The target was the carrier domain of the nonribosomal peptide synthetase astA from Aspergillus oryzae.

Target sequence: TPVEIIIHDACVEALGVSSDKVGMLDSFPDLGGDSLAARRMVSICRTKGLELAVADILAHSSLTSLAEKCSAGG

Starting minibinder sequence: MDVVLSSEEIILLLDDAIDLAQALAKAPNANTERFVRQFASIIMDQFPESDARAIRAALERGDFRELADILERLRRRQ

The two are predicted to dock like this:
């Protein structure tokens, strides 16, 4: 989905890793994300029109779950 | 990593830290706590020692409701 693409791509950019390292079933902390990386991910998503908070990133066990929240709430 | 922050970035970090501290006060979460402590450390560097001391004391006690209250007061001054 478009939201899933935005979230995946933002996560890749924020972490600075290869896109094949970021799975949609992974959680942001599992991928090695820290607080500043989470803030970067939020900022990147905002530039693409997707509003989310760092708390949202941590509340969800997967990027898929995060994407579902953003679709419903967004 | 990047310790020099614009006023806008400081506000974003404060809002992030407040949200997470409030969530911790309601339900324990190790990742949330790690992130709160990381944000608080950065924030402490941006404010006078009296503010930094209050933040540090709340963190040492693990009192995330108190931490959220402290950060909200700083946020209102922005």
């Amino acid at each position: 989905t478009p939201v899933e693409i935005i979230i995946h791509d933002a996560c890749v950019e924020a972490l600075g890793v290869s896109s094949d390292k970021v799975g949609m079933l992974d959680s942001f902390p599992d991928l090695g994300g820290d607080s500043l990386a989470a803030r970067r991910m939020v900022s990147i998503c905002r530039t693409k029109g997707l509003e989310l908070a760092v708390a949202d990133i941590l509340a969800h066990s997967s990027l898929t779950s995060l994407a579902e929240k953003c679709s419903a709430g967004g | 990593m990047d310790v020099v922050l614009s006023s806008e970035e400081i506000i974003l970090l404060l809002d992030d830290a407040i949200d997470l501290a409030q969530a911790l006060a309601k339900a324990p979460n190790a990742n949330t706590e790690r992130f709160v402590r990381q944000f608080a450390s950065i924030i402490m560097d941006q404010f006078p020692e009296s503010d930094a001391r209050a933040i540090r004391a709340a963190l040492e006690r693990g009192d995330f409701r108190e931490l959220a209250d402290i950060l909200e007061r700083l946020r209102r001054r922005q």

All structures and binding effects described here were predicted by computation, and none was measured.

The starting binder served as the template, meaning the best design so far. The first design combined Glu9→Gln in helix 1 with Gln38→Phe in helix 2. Glu9 had no lasting target contact, whereas Gln38 lay against target Ser35 and hydrogen-bonded to its backbone and side chain. The predicted grip on the target was greatly loosened, and no reliable complex emerged. Phenylalanine cannot supply those hydrogen bonds, a plausible cause, although the changes were not separated.

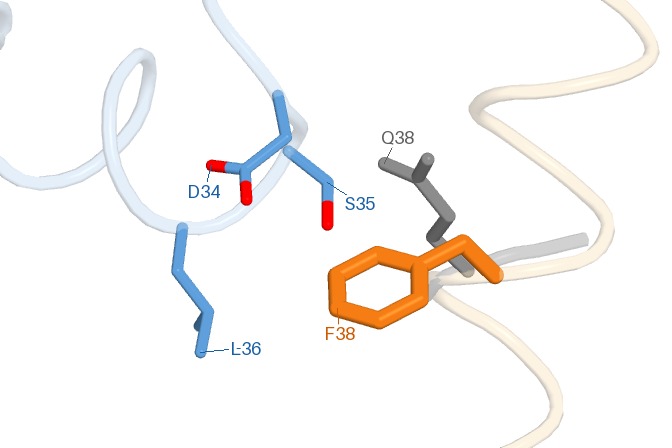
Gln38→Phe overlaid on the template's pose near target Asp34, Ser35 and Leu36, with the old side chain gray, the new one orange and target residues blue. The close-ups each come from a single predicted structure, whose polar contacts are dashed; the discussion ignores those that don't recur across predictions.

Asn31→Asp and Phe35→Leu both altered helix 2. Asn31 had touched target Pro29, and Phe35 had nestled among target Phe28, Gly33, Asp34, Ser35, Ala38 and Leu58. The computed verdict was a severely impaired binder, with no dependable placement on the target. Leucine probably filled the ring's space poorly, and the new charge at position 31 may have added to the cost.

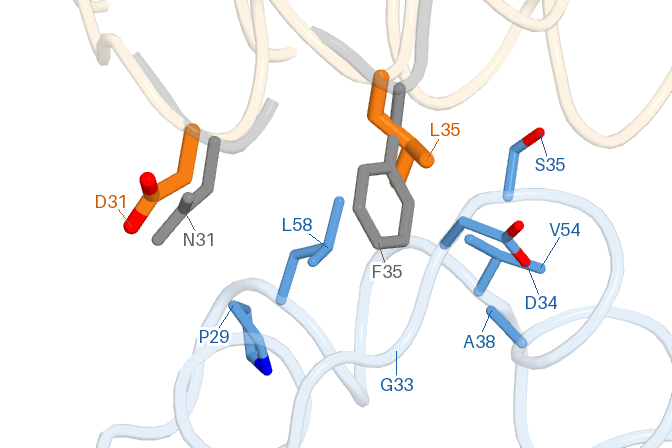
Phe35→Leu and Asn31→Asp overlaid on the template's pose near target Pro29, Ser35, Ala38 and Leu58.

Leu13→Gln replaced a helix 1 residue that rested against target Arg39. This design was predicted to underperform the template by a wide margin, and its bound position was uncertain. A nonpolar side chain may suit the hydrocarbon stretch of the arginine better than an amide does.

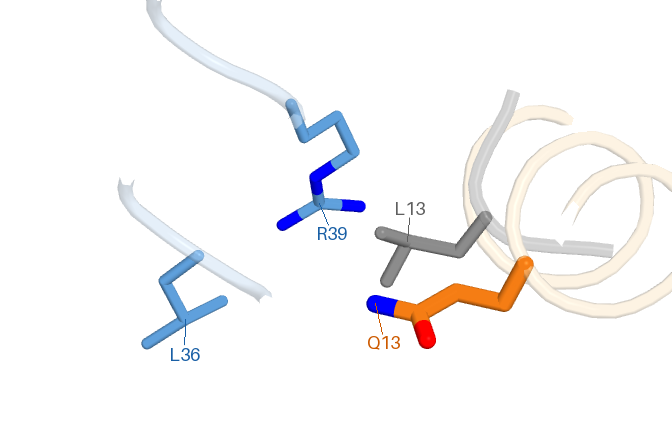
Leu13→Gln beside target Leu36 and Arg39.

Arg34→Glu was paired with Phe39→Leu in helix 2. Arg34 had only grazed target Pro29, Gly33 and Asp34, while Phe39 had contacted target Ser35 and Val54. The design was expected to bind about as strongly as the template, which was retained. Glu34 made no steady contact, and Leu39 kept only Ser35. Binder Gln38 gained contact with target Asp34, while binder Phe35 lost target Ala38. Neither the arginine nor the ring at position 39 appeared essential.

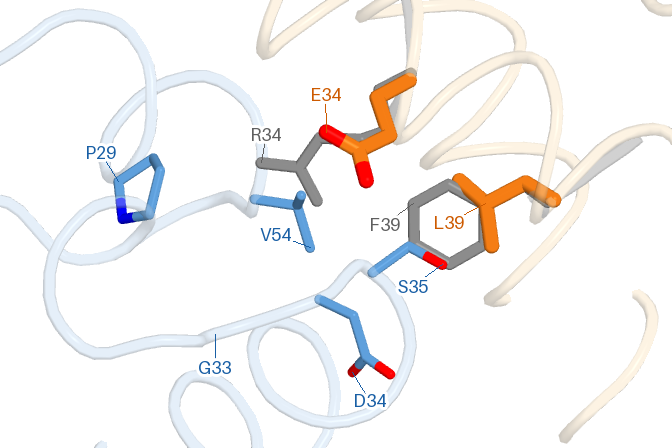
Phe39→Leu and Arg34→Glu with target Pro29, Gly33, Asp34, Ser35 and Val54.

Glu9→Asp and Asp16→Glu changed the lengths of two acidic side chains in helix 1. Only Asp16 had made steady contact, with target Val54. The modelled grip was much weaker, and no trustworthy pose was obtained. Because the charges were preserved, side-chain geometry was the likelier cause, perhaps at the contacting position 16.

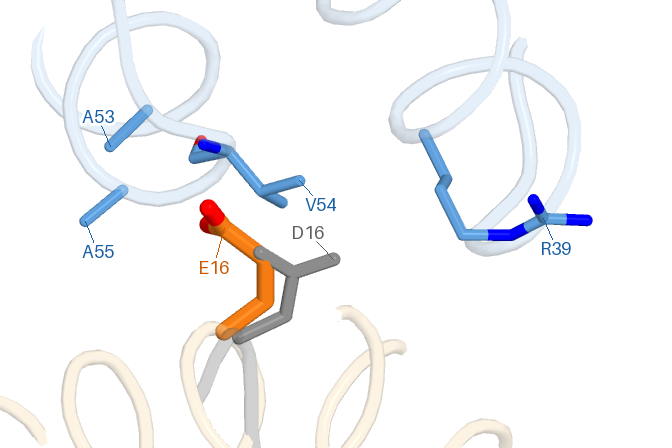
Asp16→Glu overlaid on the template's pose near target Arg39, Ala53, Val54 and Ala55.

Leu13→Arg put a charged residue in place of the leucine that lay against target Arg39. The prediction was a badly impaired binder without a well-defined complex. Repulsion between the arginines was possible, but the similar result with glutamine suggested a broader preference for nonpolar residues here.

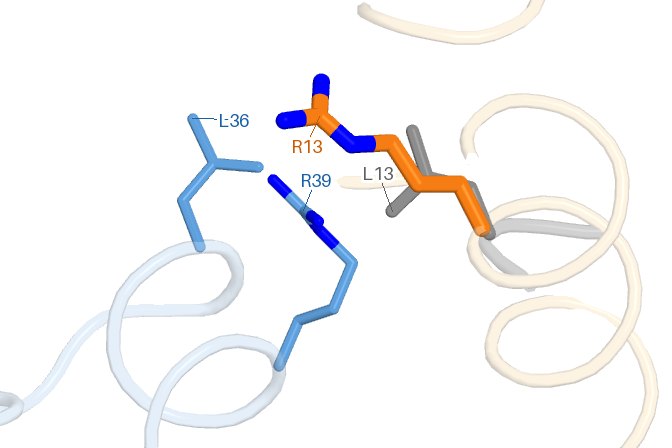
Leu13→Arg overlaid on the template's pose near target Leu36 and Arg39.

Arg34→His and Ile42→Tyr were made together in helix 2. Arg34 had brushed target Pro29, Gly33 and Asp34, and Ile42 had leaned on target Leu36. The design was computed to underperform the template. Neither new residue held a target contact. Binder Phe35 gained a backbone hydrogen bond to target Ser35 but lost target Phe28 and Ala38, and binder Asn31 lost target Pro29. The bulkier tyrosine may have fitted poorly beside Leu36 and shifted the helix, though its effect was not isolated.

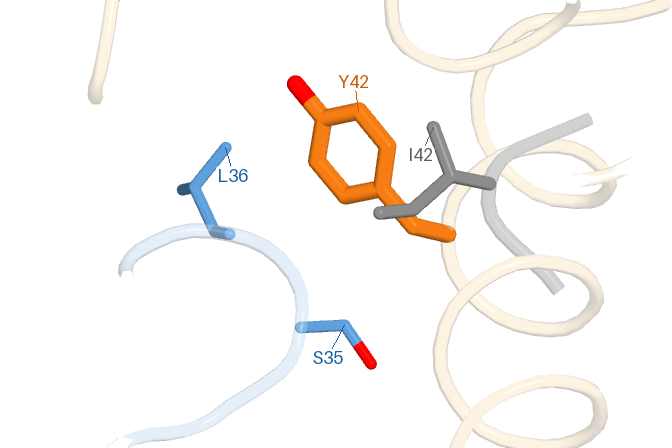
Ile42→Tyr near target Ser35 and Leu36.

Asp16→Arg and Asn31→Glu replaced residues that had touched target Val54 and Pro29, respectively. The design was predicted to bind far less strongly than the template and could not be placed reliably. Reversing the charge at position 16 probably set up repulsion with nearby target Arg39, although Glu31 could also have contributed.

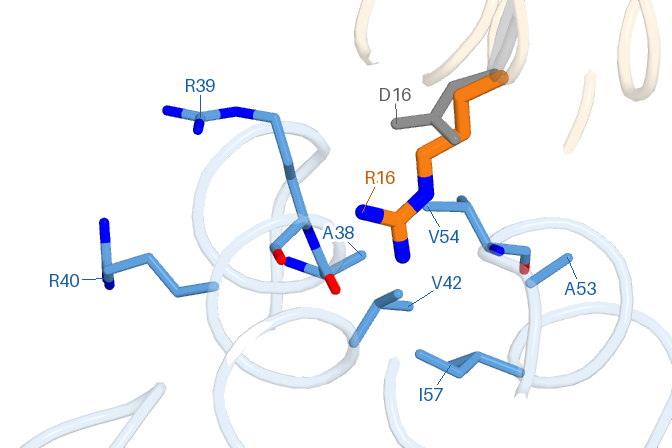
Asp16→Arg overlaid on the template's pose near target Ala38, Arg39, Arg40 and Val54.

Ile10→Leu in helix 1 accompanied Thr32→Phe in helix 2. Ile10 had no persistent target contact, and Thr32 had only just reached target Leu58. The predicted grip was greatly tightened, and this design became the template. Phe32 lay against target Ala55 and Leu58, binder Phe35 gained a backbone hydrogen bond to target Ser35, and Leu10 made no steady contact. Covering a hydrophobic patch of target helix with an aromatic ring was the likeliest explanation, but a contribution from Leu10 could not be excluded.

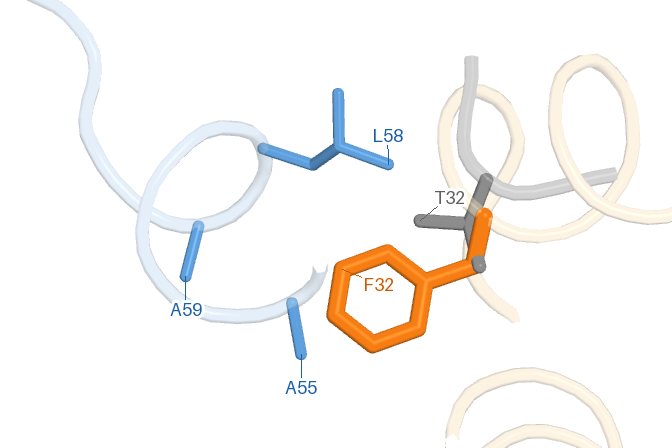
Thr32→Phe beside target Ala55, Leu58 and Ala59.

Asn31→Leu removed the amide that sat against target Pro29. The computed verdict was a roughly equivalent binder, and the change was not kept. Leu31 retained Pro29 and also reached target Leu58, so an added hydrophobic contact did not necessarily bring a benefit.

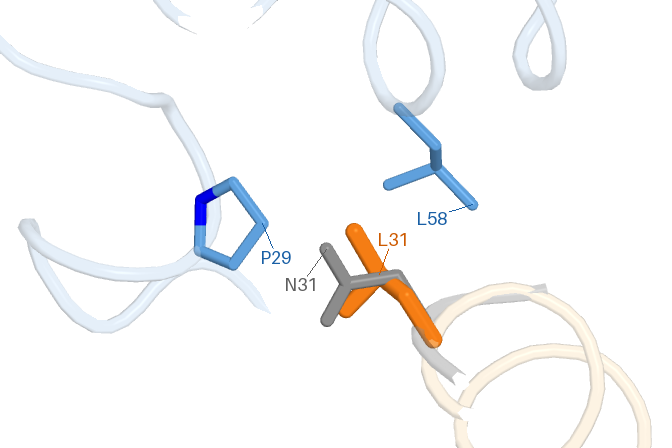
Asn31→Leu with target Pro29 and Leu58.

Leu12→Met and Asp16→Met altered successive turns of helix 1. In the current template, Leu12 rested on target Arg39, while Asp16 formed a salt bridge with that arginine and touched target Val54. The design was predicted to fall far short of the template, with no settled binding mode. Neutral methionine cannot form the salt bridge, which may explain the loss, though position 12 was not tested alone.

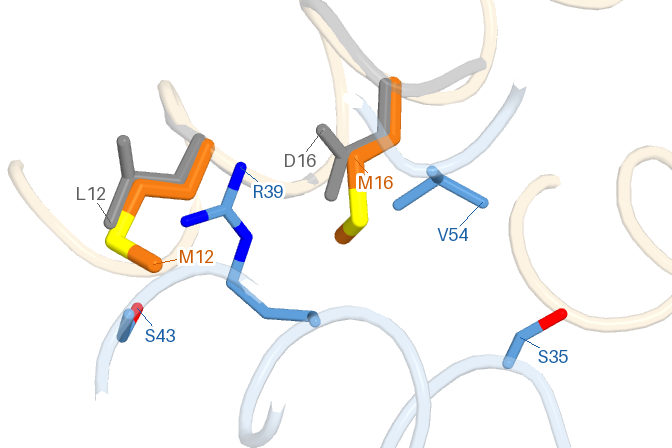
Asp16→Met and Leu12→Met overlaid on the template's pose near target Ser35, Arg39, Ser43 and Val54.

Phe32→Met was combined with Gln38→Arg. Phe32 had covered target Ala55 and Leu58, and Gln38 had hydrogen-bonded to target Ser35. Modelled binding was far weaker than the template's, and the new contacts could not be assigned. Either change could have been responsible, since methionine lacks the ring's broad, rigid face and arginine differs from glutamine in reach, charge and hydrogen bonding.

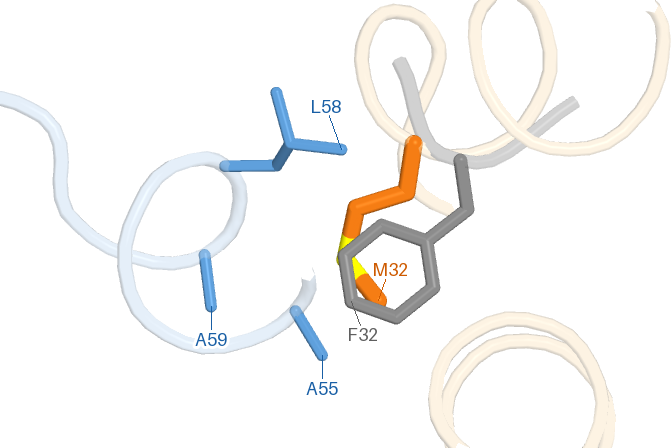
Phe32→Met near target Ala55, Leu58 and Ala59.

Asp16→Glu was then made alone, lengthening the side chain that paired with target Arg39 and touched target Val54. The predicted grip was sharply loosened, leaving no credible pose. Negative charge was thus not sufficient, and the shorter reach of aspartate seemed to matter for fitting between these target residues.

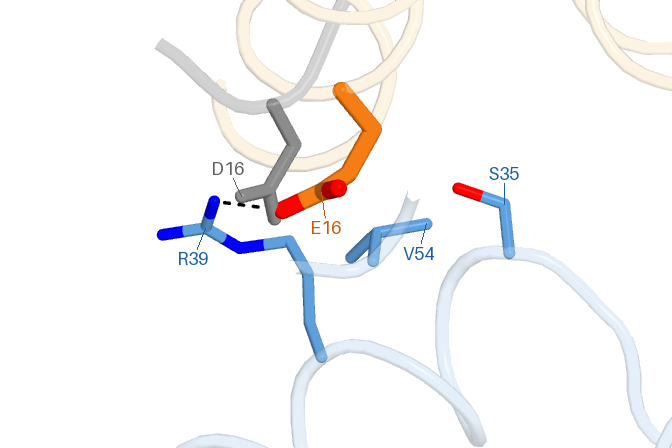
Asp16→Glu with target Ser35, Arg39 and Val54.

Phe35→Leu, also made alone, removed the ring seated among target Phe28, Ser35, Ala38, Leu58 and the Gly33–Asp34 loop. The verdict from modelling was a heavily impaired binder whose position on the target was unresolved. This supported the inference that a smaller, branched side chain could not fill the site.

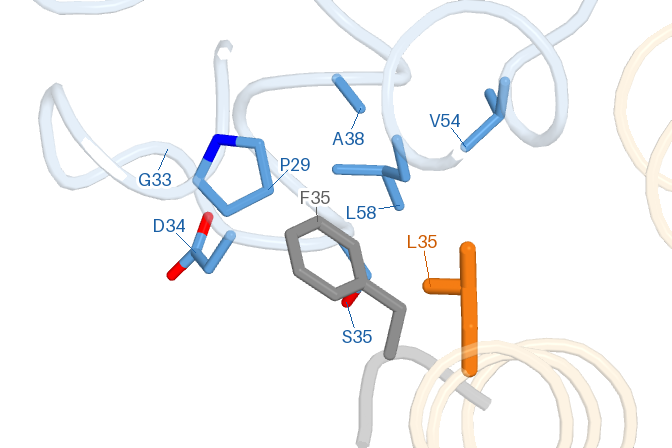
Phe35→Leu among target Gly33, Asp34, Ser35, Ala38 and Leu58.

Arg34→His and Phe35→Trp replaced an arginine that skimmed target Pro29 and Gly33 and enlarged the ring in that same site. The design was expected to underperform the template severely. Trp35 kept most of the phenylalanine's neighbors and reached target Val54, but lost Gly33 and the backbone hydrogen bond to target Ser35. His34 had no steady contact, and binder Asn31 lost Pro29. Together with the leucine result, this suggested a site sized for phenylalanine, although His34 may have shared the responsibility.

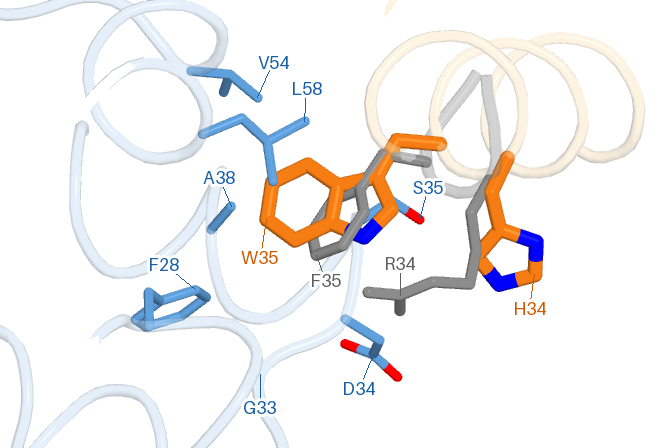
Phe35→Trp and Arg34→His with target Phe28, Gly33, Ser35, Val54 and Leu58.

Asp16→Trp and Gln38→Tyr put aromatic residues in place of the salt bridge partner of target Arg39 and the hydrogen-bonding partner of target Ser35. The design was computed to bind much less strongly than the template and gave no reliable complex. Lost polar pairing and added bulk were plausible causes at both positions.

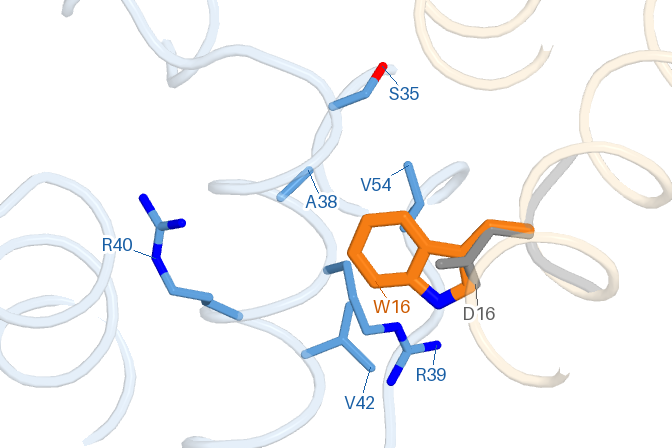
Asp16→Trp overlaid on the template's pose near target Ser35, Ala38, Arg39 and Val54.

Asp2→Pro in the N-terminal loop was paired with Leu13→Val. Asp2 had no stable target contact, while Leu13 lay against target Leu36 and Arg39. The predicted grip was tightened, and both changes entered the template. Pro2 stayed off the interface, and Val13 touched the leucine's partners only lightly. Binder Val3 now met target Leu36, and binder Phe39 met target Arg39, although the hydrogen bonds from the Phe35 backbone and from Gln38 to the target Ser35 side chain were lost. A smaller but still nonpolar residue 13 may have let its neighbors settle, or proline may have steadied the loop.

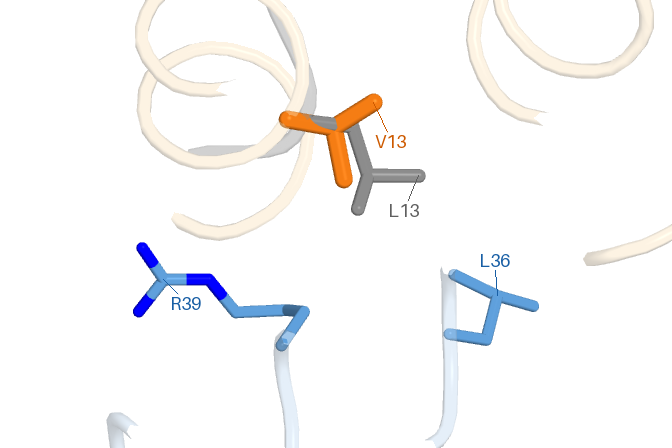
Leu13→Val beside target Leu36 and Arg39.

Asp19→Gln neutralized a helix 1 residue in marginal contact with target Ala53 and Ala55. The prediction was an essentially equivalent binder, so the template stood. Gln19 rested more fully on Ala55, but this peripheral contact apparently mattered little.

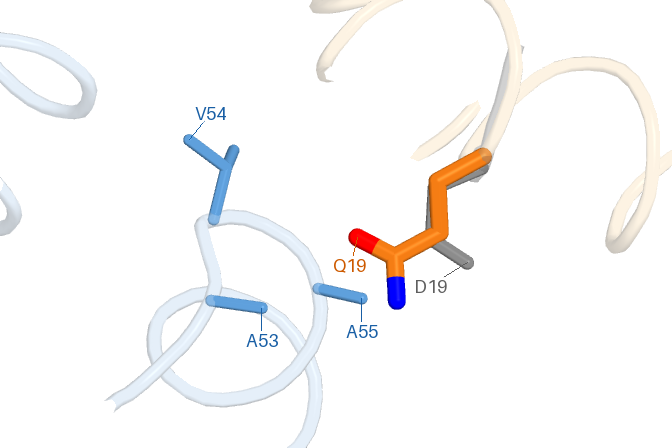
Asp19→Gln near target Ala53, Val54 and Ala55.

Met1→Ser changed the binder's first residue, which had no sustained contact with the target. The design was predicted to outbind the template and replaced it. Ser1 made no steady contact either, so the contacts did not explain the gain.

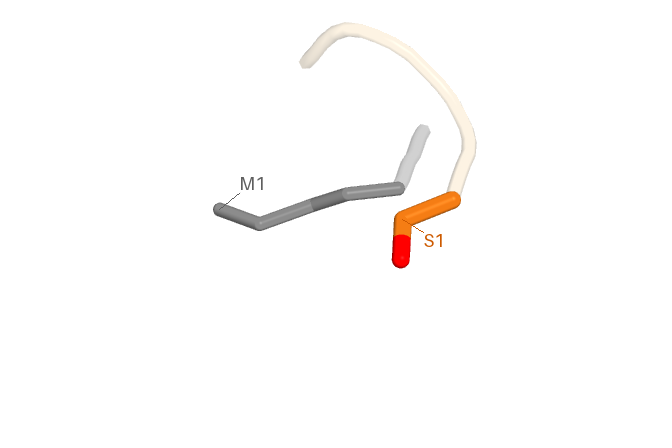
Met1→Ser, with no target residue close enough to be drawn.

The best design overall carried Met1→Ser, Asp2→Pro, Ile10→Leu, Leu13→Val and Thr32→Phe. Its interface was modelled with confidence, and its predicted binding was far better than that of the starting binder.

Final sequence: SPVVLSSEELILVLDDAIDLAQALAKAPNANFERFVRQFASIIMDQFPESDARAIRAALERGDFRELADILERLRRRQ

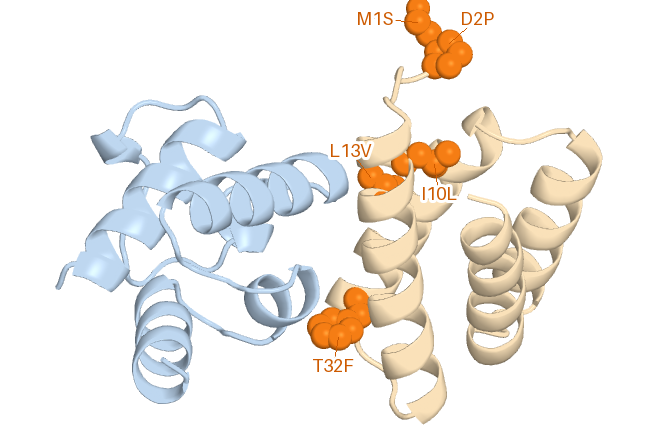
The whole final complex, with the target pale blue, the binder pale orange and the side chains that differ from the start as orange spheres.

Taken together, the predictions favored a hydrophobic center flanked by closely fitted polar residues. Phenylalanine was preferred at binder position 35, between target Phe28, Ala38, Leu58 and the Gly33–Ser35 stretch. Binder Phe32, introduced alongside Leu10, joined Leu20 in covering target Ala55 and Leu58. The favored polar residues were a short aspartate at position 16, paired with target Arg39, and a glutamine at position 38, hydrogen-bonded to the backbone of target Ser35. Nonpolar binder residues completed the surface, with Val3 and Ile42 on target Leu36, Leu12 and Phe39 on target Arg39, and Val13 lightly touching both.

The predictions argued against replacing Asp16, even with glutamate, against shrinking Phe35, and against polar or charged residues at position 13. On the less direct evidence of paired changes, they also disfavored tryptophan at 35, methionine at 32, tyrosine at 42, acidic residues at 31, and aromatic residues or arginine at 38. Glutamine at 19, leucine at 31, and glutamate at 34 together with leucine at 39 were tolerated but brought no predicted gain.